# Fitting a nanobody to the helices of a YlbF family regulator

The surface covered by this nanobody was an almost entirely helical patch on a YlbF family regulator from Caldilineaceae, with a mix of aromatic, aliphatic, polar and charged side chains. Nothing was measured in the lab: the structures were computed, and every binding outcome was a computational prediction.

The target, possibly one domain of the full protein: MTTGRQNDSRRALQLVMRHCAALQRWQLSRLYREDAHFREICRHYAICVDMQNKYARDSHTLEARRFQAQYEDLMKSLMAEVLAMVVSTETGGNSDGAQGHSRHG

The starting nanobody: QVQLQESGGGLVQAGGSLRLSCATSTHIRSLLLMAWFRQAPGKEREFVAVLITTTGKTDYANSVKNRFTISRDNAKNTVYLQMNSLKPEDTAVYYCAAGHDLSRATDPSNYDNWGQGTQVTVSS

In silico complex, binder last:
């Protein structure tokens, strides 16, 4: 059945949401429902968390520490992409309204 | 599922150059590892090059180091393999792949998404 997949999906979004402002969480939930690209980012973020935890157990080796640092850099890049997507939905949907062009699509 | 499509293969004389392209169906930054592999007839798929998409760091198989360069264009969602000083032993089908396990970057079994491949033939 698909029960395990649904749990992984909810976990991935929750991991991403930990690093976002509370006001953005509604927008993140909507993006997760509606945007396949955003769902991929969340899944990859969760993979990075899992890989970082995997190498934390073997942190005595230089190689494991290097991998941890690389996954940390990947997590930062993925989070920057998340925030850029949130900003795009804010400006497209309901900015302060001054100079917006009407955009659809 | 990420869709990957290679192009740019063909016939070239030894010493020549080719640039392969791998178009992706999603933003490059949302993929963790982008890699090129190749497979010659009767051989197993072998690692060629890898790009960590978020940092831009790269690594290469020893057999292609200093001749091949992996790069990307984020605006076009495309990863490239520039191949210079080509040799007949570079003849193979070249595959683009996406994965996420840094400790297994050279192992094709750790890549979840693959293109269909593009043939490169280097004549002597």
């Amino acid at each position: 059945m698909t029960t395990g997949r649904q749990n992984d999906s909810r976990r991935a979004l929750q991991l991403v949401m930990r690093h976002c402002a509370a006001l953005q969480r509604w927008q993140l939930s909507r993006l997760y429902r509606e945007d396949a690209h955003f769902r991929e980012i969340c899944r990859h973020y969760a993979i990075c968390v899992d890989m970082q935890n995997k190498y934390a157990r073997d942190s005595h080796t230089l190689e494991a520490r290097r991998f941890q640092a690389q996954y940390e850099d990947l997590m930062k890049s993925l989070m920057a992409e998340v925030l850029a997507m949130v900003v795009s939905t804010e400006t497209g949907g309901n900015s302060d309204g001054a100079q917006g062009h009407s955009r659809h699509g | 599922q990420v869709q990957l499509q290679e192009s740019g293969g063909g016939l070239v004389q030894a010493g020549g150059s080719l640039r392969l392209s791998c178009a992706t169906s999603t933003h490059i930054r949302s993929l963790l590892l982008m890699a090129w592999f190749r497979q010659a007839p009767g051989k197993e798929r072998e690692f060629v090059a890898v790009l960590i998409t978020t940092t831009g760091k790269t690594d290469y198989a020893n057999s292609v180091k200093n001749r091949f360069t992996i790069s990307r264009d984020n605006a076009k969602n495309t990863v490239y393999l520039q191949m210079n000083s080509l040799k007949p032993e570079d003849t193979a089908v070249y595959y683009c792949a996406a994965g996420h396990d840094l400790s297994r970057a050279t192992d094709p079994s750790n890549y979840d998404n693959w293109g269909q491949g593009t043939q490169v033939t280097v004549s002597s």

Residues are numbered sequentially along each chain, without an antibody numbering scheme. Each trial mutated the working design, the best nanobody up to that point, and was compared with it.

## Trial 1: p.Ser103Gly

With p.Ser103Gly in CDR3, the nanobody ranked higher and became the working design. The starting sequence had no reliable placement on the target, whereas Gly103 made a backbone hydrogen bond to target Tyr55. Lacking a side chain, glycine may have let the loop settle against the tyrosine.

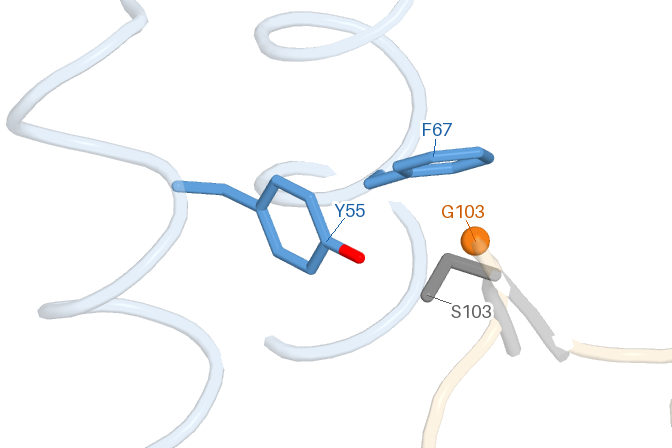
Mutation p.Ser103Gly beside target Tyr55 and Phe67, with the old side chain gray, the new one orange and target residues blue. Dashes in these pictures mark polar contacts in a single prediction; the text goes by what most predictions agree on, which may be fewer bonds.

## Trial 2: p.Thr55Leu

The CDR2 mutation p.Thr55Leu was predicted to weaken binding and was dropped. Threonine had only grazed target Gln70, while leucine packed against it. A greasy side chain may gain little beside a polar amide, but the contacts alone did not explain the decline.

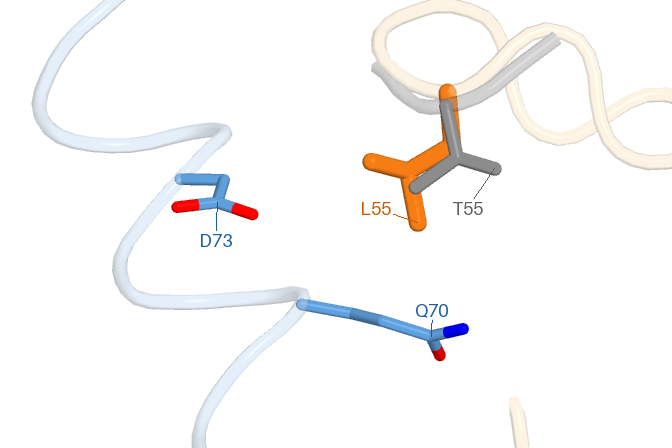
Mutation p.Thr55Leu with target Gln70 and Asp73.

## Trial 3: p.Leu102Ile

Carrying p.Leu102Ile in CDR3, the design underperformed in silico, so leucine stayed. Both isomers packed against target Phe67, Gln70 and Tyr71 and made a backbone hydrogen bond to Tyr71. Elsewhere, binder Leu32 reached target Cys48, but binder Gly103 lost its bond to target Tyr55. Isoleucine branches closer to the backbone, which may have nudged the neighboring glycine out of place.

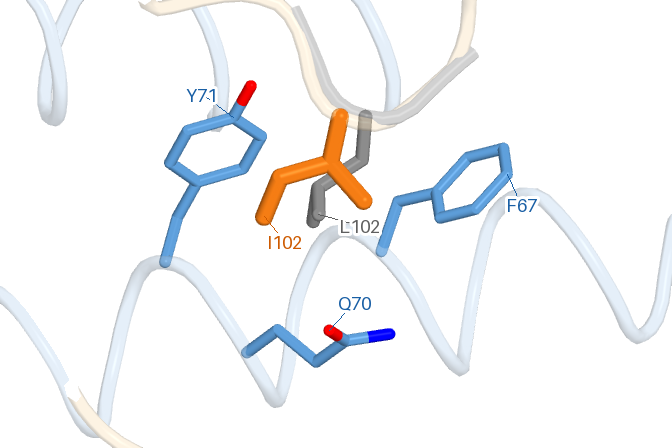
Mutation p.Leu102Ile with target Phe67, Gln70 and Tyr71.

## Trial 4: p.Ser30Trp

Predicted affinity was higher with p.Ser30Trp in CDR1, and the mutation joined the working design. Serine had offered a backbone hydrogen bond to target His44. Tryptophan kept it and also packed against target His37, Ile41, His44, Leu78 and Glu81. Its broad indole ring probably covered surface that serine could not reach, outweighing the loss of binder His27's packing on target His37.

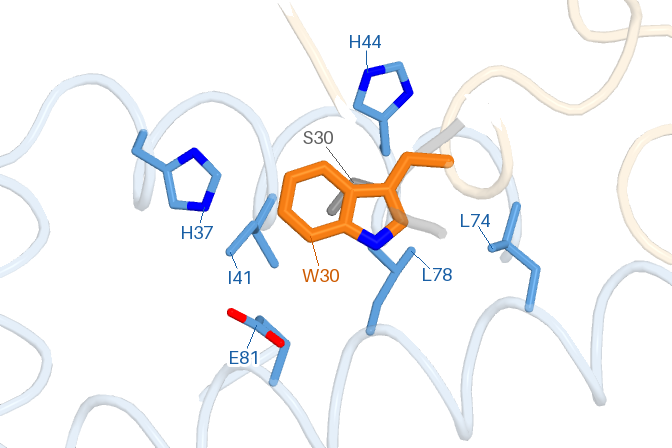
Mutation p.Ser30Trp with target His37, Ile41, His44, Leu74, Leu78 and Glu81.

## Trial 5: p.Leu32Phe and p.His100Leu

Together, p.Leu32Phe in CDR1 and p.His100Leu in CDR3 ranked far lower, and both were discarded. Leu32 had rested on target Tyr71 and Leu74, while His100 had packed against target Ile47 and Met51 and bonded to Tyr71 through its backbone. The double mutant had no dependable placement at all. Added bulk or lost polarity could have been responsible, and this trial could not separate them.

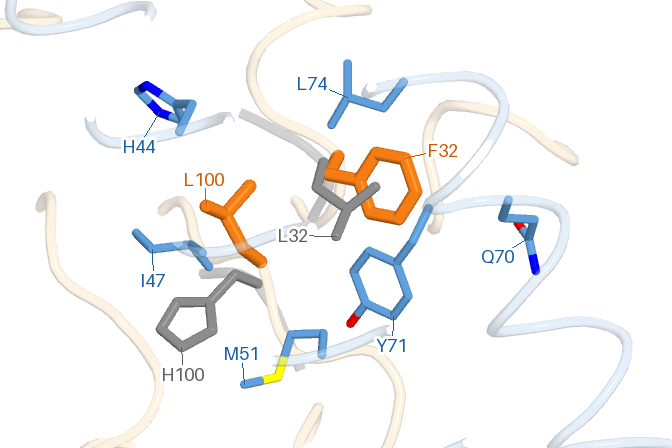
Mutations p.Leu32Phe and p.His100Leu with target His44, Ile47, Met51, Gln70, Tyr71 and Leu74.

## Trial 6: p.Leu32Pro and p.Ile52Leu

The pairing of p.Leu32Pro in CDR1 with p.Ile52Leu in CDR2 outperformed the working design in silico and replaced it. Proline kept leucine's packing on target Leu74 but gave up Tyr71, and residue 52 merely brushed target Gln70 in either form. Binder Thr54 gained packing on Gln70, while binder Trp30 lost its backbone bond to target His44. Proline may have stiffened CDR1 in a useful shape, though the pair alone could not establish that.

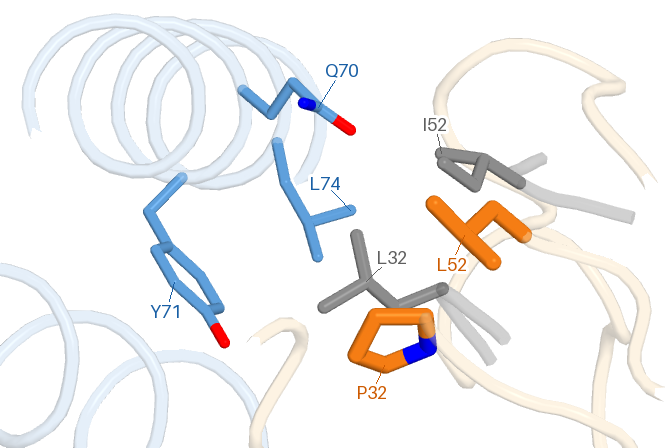
Mutations p.Leu32Pro and p.Ile52Leu with target Gln70, Tyr71 and Leu74.

## Trial 7: p.Arg29Ser

After p.Arg29Ser in CDR1, predicted affinity was about the same, and arginine was retained. Its salt bridge with target Glu81 gave way to a faint contact between serine and target Leu74, which binder Thr54 now also packed against. The bridge seemed to be worth little, as often happens when water competes for both charges.

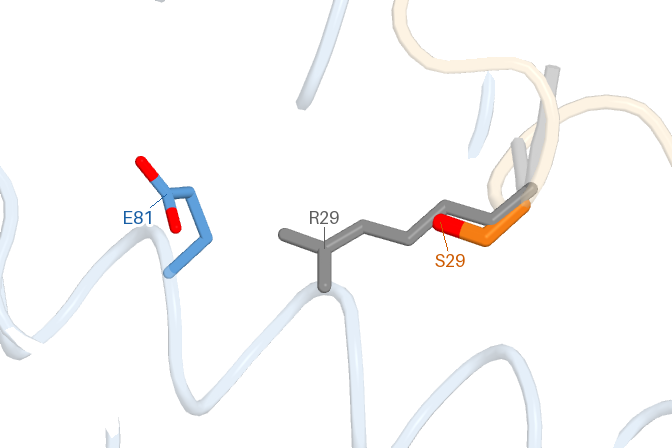
Mutation p.Arg29Ser with target Glu81.

## Trial 8: p.Leu52Ile

Reverting CDR2 with p.Leu52Ile left the ranking essentially unchanged, so Leu52 remained. Either side chain only skimmed target Gln70, although binder Arg29 lost its salt bridge to target Glu81. Because this variant kept Pro32 while undoing its companion mutation, it pointed to proline as the source of the gain in trial 6.

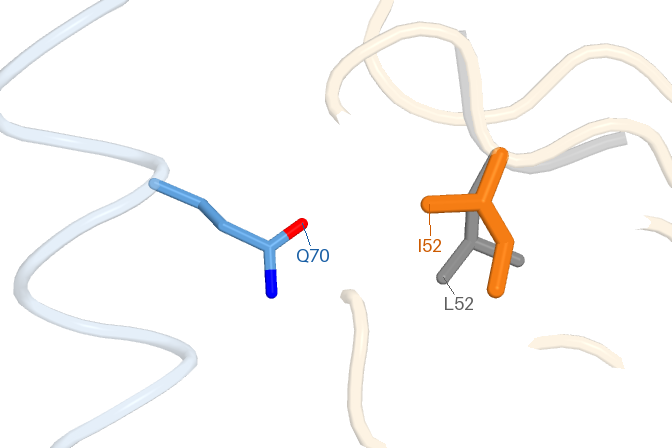
Mutation p.Leu52Ile with target Gln70.

## Trial 9: p.Pro32Trp

The p.Pro32Trp variant in CDR1 was expected to be a weaker binder and was set aside. Proline had packed only on target Leu74; tryptophan added His44, Ile47, Cys48 and Tyr71, and binder Trp30 regained its backbone bond to His44. However, binder Thr54 and Thr55 lost their packing on target Gln70, along with the Thr54 hydrogen bond, and binder Arg104 came near the similarly charged target Lys54. The large ring apparently won local contact by shifting the rest of the interface.

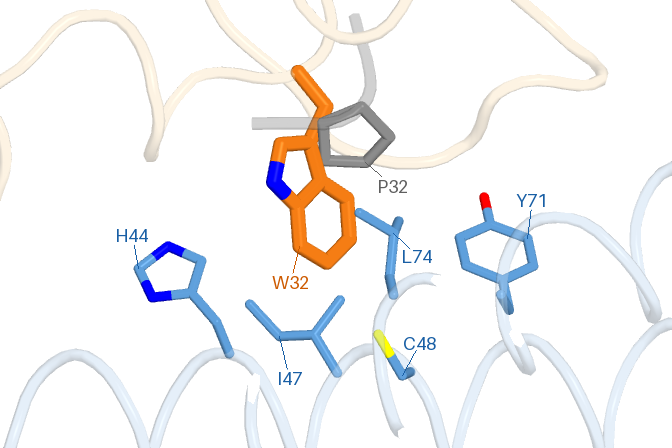
Mutation p.Pro32Trp with target His44, Ile47, Cys48, Tyr71 and Leu74.

## Trial 10: p.His100Leu

On its own, p.His100Leu in CDR3 ranked lower and was not kept. Leucine preserved the packing on target Ile47 and the backbone bond to Tyr71, but could not replace histidine's hydrogen bond to target His44. Binder Trp30 also came off His44, the Arg29 salt bridge disappeared, and binder Thr54 picked up target Leu74. The polar imidazole probably helped organize the contacts around His44.

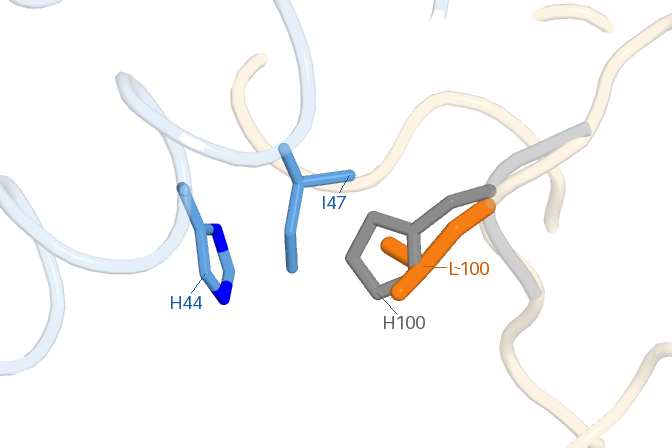
Mutation p.His100Leu with target His44 and Ile47.

## Trial 11: p.Pro32Gly and p.Gly103Ser

Combining p.Pro32Gly in CDR1 with p.Gly103Ser in CDR3 was predicted to weaken binding greatly, and neither was adopted. Gly32 hardly reached target Leu74, where proline had packed. Ser103 replaced glycine's backbone bond to target Tyr55 with another hydrogen bond and packed on Tyr55 and Phe67. Meanwhile, binder Asp101 lost its packing on Tyr55, the Arg29 bridge broke, and binder Thr54 met Leu74. A looser CDR1, a crowded CDR3 or both could explain the drop.

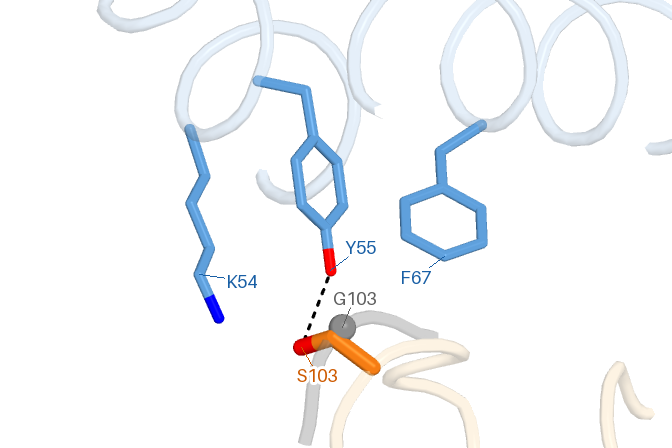
Mutation p.Gly103Ser with target Lys54, Tyr55 and Phe67.

## Trial 12: p.Leu102Ala

Predicted affinity was far lower with p.Leu102Ala in CDR3, so leucine stayed. Alanine held on to target Phe67 and the backbone bond to Tyr71, but no longer packed against Gln70 or Tyr71. Binder Thr54 lost its hydrogen bond to Gln70, and new packing of binder Pro32 on Tyr71 did not compensate. Taken with the isoleucine result, this suggested that the aromatic-lined site favored both leucine's size and its shape.

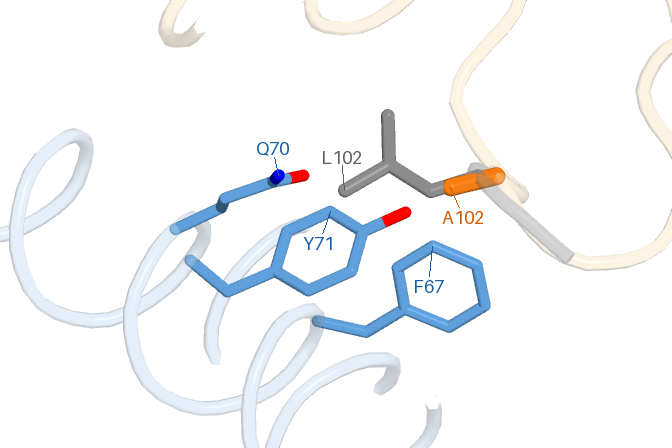
Mutation p.Leu102Ala with target Phe67, Gln70 and Tyr71.

## Trial 13: p.Leu31Tyr

In CDR1, p.Leu31Tyr performed about as well in silico as the working design and was not carried forward. Leucine had made only glancing contact with target His44, whereas tyrosine packed against it and formed a hydrogen bond. Why these additions brought no benefit was unclear from the contacts.

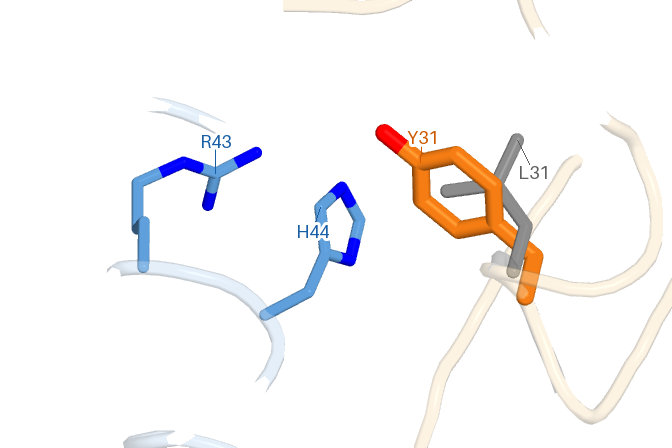
Mutation p.Leu31Tyr with target Arg43 and His44.

## Trial 14: p.Thr55Glu and p.Asp112Ser

With p.Thr55Glu in CDR2 and p.Asp112Ser in CDR3, the design ranked about level, and both were left out. Glutamate packed on target Gln70 as threonine had, and residue 112 had no lasting target contact in either form. Binder Arg29 again lost its bridge. Position 55 may have tolerated a polar replacement better than leucine, though the second mutation blurred that comparison.

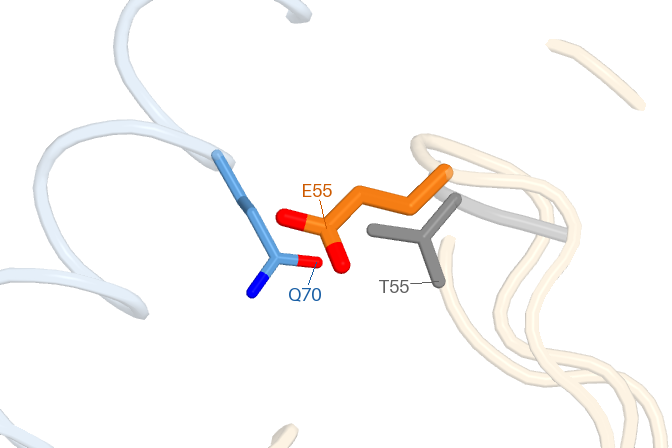
Mutation p.Thr55Glu with target Gln70.

## Trial 15: p.Trp30Ser

Undoing the CDR1 tryptophan with p.Trp30Ser gave what was expected to be a weaker binder, so Trp30 stayed. Its packing across target His37, Ile41, His44, Leu78 and Glu81 shrank to light touches on His44, Leu74, Leu78 and Glu81. The Arg29 bridge also went, while binder Thr54 gained target Leu74. The large ring still appeared to matter with Pro32 in place.

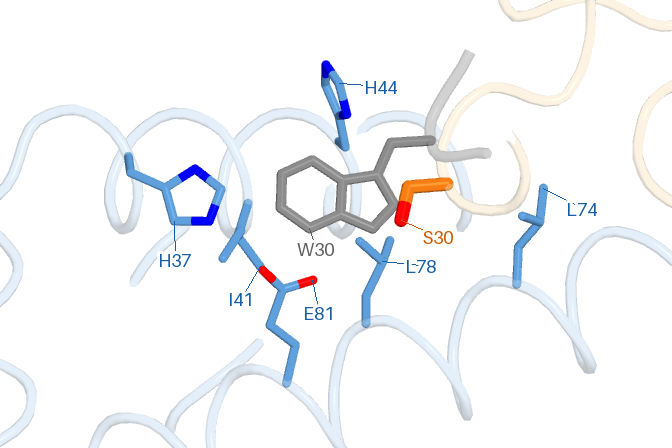
Mutation p.Trp30Ser with target His37, Ile41, His44, Leu74, Leu78 and Glu81.

## Trial 16: p.Leu31Phe and p.Gly103Ala

A design with p.Leu31Phe in CDR1 and p.Gly103Ala in CDR3 underperformed in silico and was dropped. Phe31 packed on target His44, which leucine had only grazed. Ala103 packed on target Tyr55 and Phe67 but lacked glycine's backbone bond, and binder Asp101 lost its packing on Tyr55, as it had with Ser103. That recurrence, and the harmless Tyr31, made alanine the likelier cause, although neither mutation was tested alone.

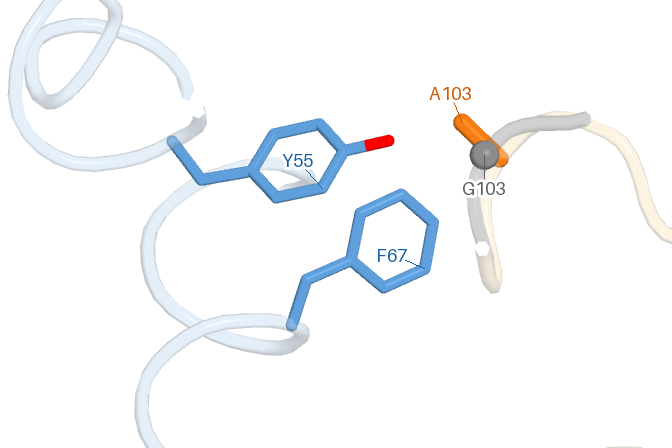
Mutation p.Gly103Ala with target Tyr55 and Phe67.

## Trial 17: p.Trp30Lys

The CDR1 mutation p.Trp30Lys ranked lower, and tryptophan was retained. Lysine packed on target Leu78 and formed a salt bridge with Glu81, while binder Arg29 lost its own and binder Thr54 gained target Leu74. Tryptophan's packing on target His37, Ile41 and His44 vanished. A slender, charged chain seemed a poor substitute for a broad ring.

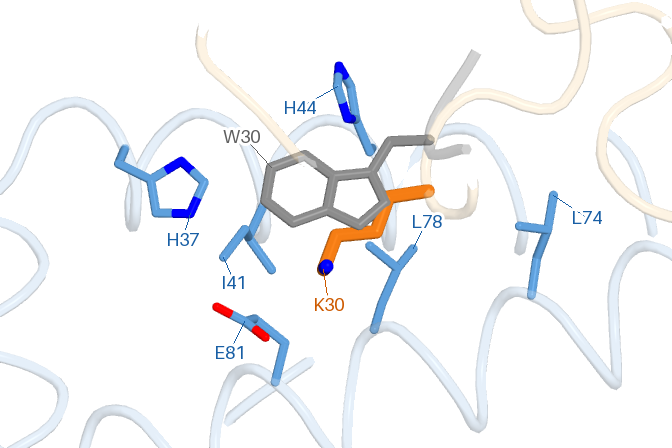
Mutation p.Trp30Lys with target His37, Ile41, His44, Leu74, Leu78 and Glu81.

## Trial 18: p.Thr26Asn

Predicted binding barely changed with p.Thr26Asn in CDR1, and threonine stayed. It had brushed target Glu40 and His44; asparagine did likewise and also grazed His37. Exchanging small polar residues at the fringe of the interface apparently mattered little.

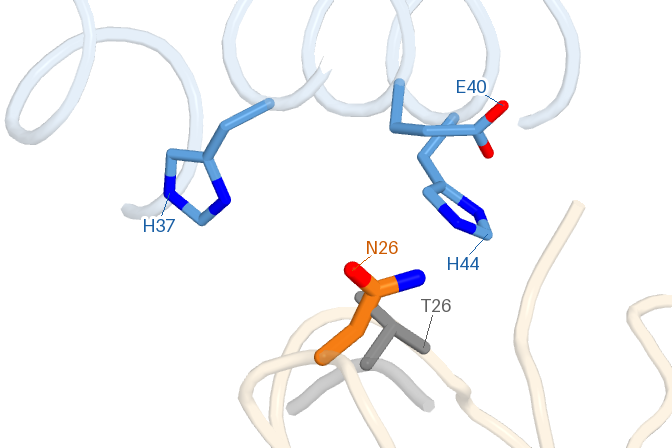
Mutation p.Thr26Asn with target His37, Glu40 and His44.

## Trial 19: p.Arg29Lys

The p.Arg29Lys variant in CDR1 ranked on a par with the working design and was not adopted. Despite keeping the positive charge, lysine did not reproduce arginine's salt bridge to target Glu81 and only skimmed Leu74. As with serine, the bridge appeared dispensable.

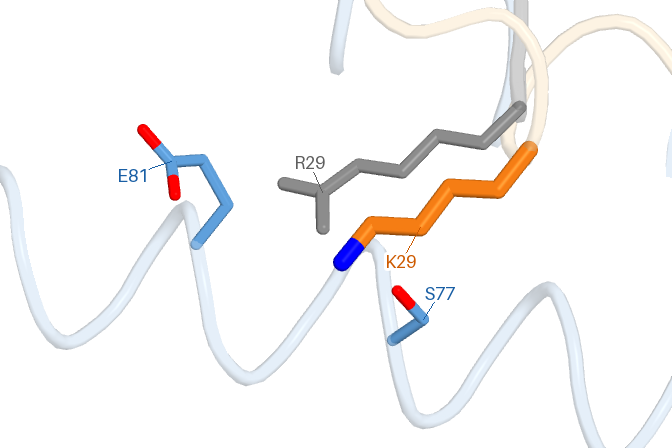
Mutation p.Arg29Lys with target Ser77 and Glu81.

## What this target wants from a binder

The best design came from trial 6 and carried p.Ser30Trp, p.Leu32Pro, p.Ile52Leu and p.Ser103Gly. It ranked far higher than the start, although its predicted interface was only moderately certain.

Its sequence: QVQLQESGGGLVQAGGSLRLSCATSTHIRWLPLMAWFRQAPGKEREFVAVLLTTTGKTDYANSVKNRFTISRDNAKNTVYLQMNSLKPEDTAVYYCAAGHDLGRATDPSNYDNWGQGTQVTVSS

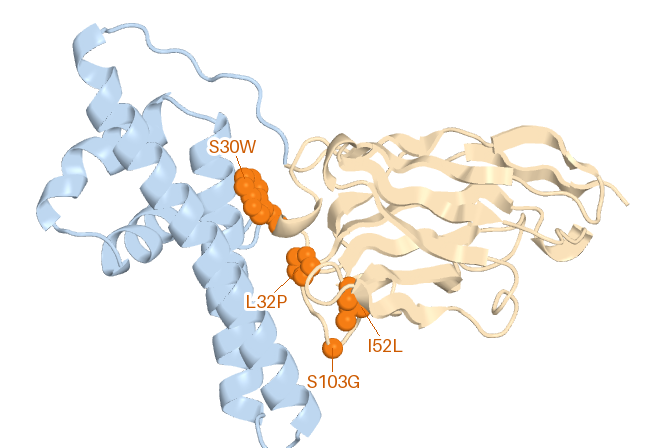
The final complex, with the target pale blue, the binder pale orange and side chains that differ from the start as orange spheres.

In CDR3, the predictions favored leucine at 102 against target Phe67, Gln70 and Tyr71, and glycine at 103, with its backbone bonded to target Tyr55. They preferred histidine at 100, which bonded to target His44 and packed on Ile47. Binder Asp101 packed on target Met51 and Tyr55, hydrogen-bonded to Tyr55 and formed a salt bridge with Lys54, but was never mutated, so its importance remained untested.

In CDR1, they favored a broad aromatic ring at 30, spanning target His37, Ile41, His44, Leu78 and Glu81, and a compact proline at 32 against target Leu74. In CDR2, binder Thr54 and Thr55 provided polar side chains beside target Gln70. Binder positions 26, 29, 31 and 52 tolerated the single mutations tried.

The predictions argued against shrinking or reshaping Leu102, trading Trp30 for a small or charged residue, placing leucine at 55 or 100, and putting a bulky ring at 32. Side chains at 103 also looked unfavorable. Extra contacts were a poor guide when they came at the cost of existing ones, and a salt bridge to target Glu81 earned little in the model.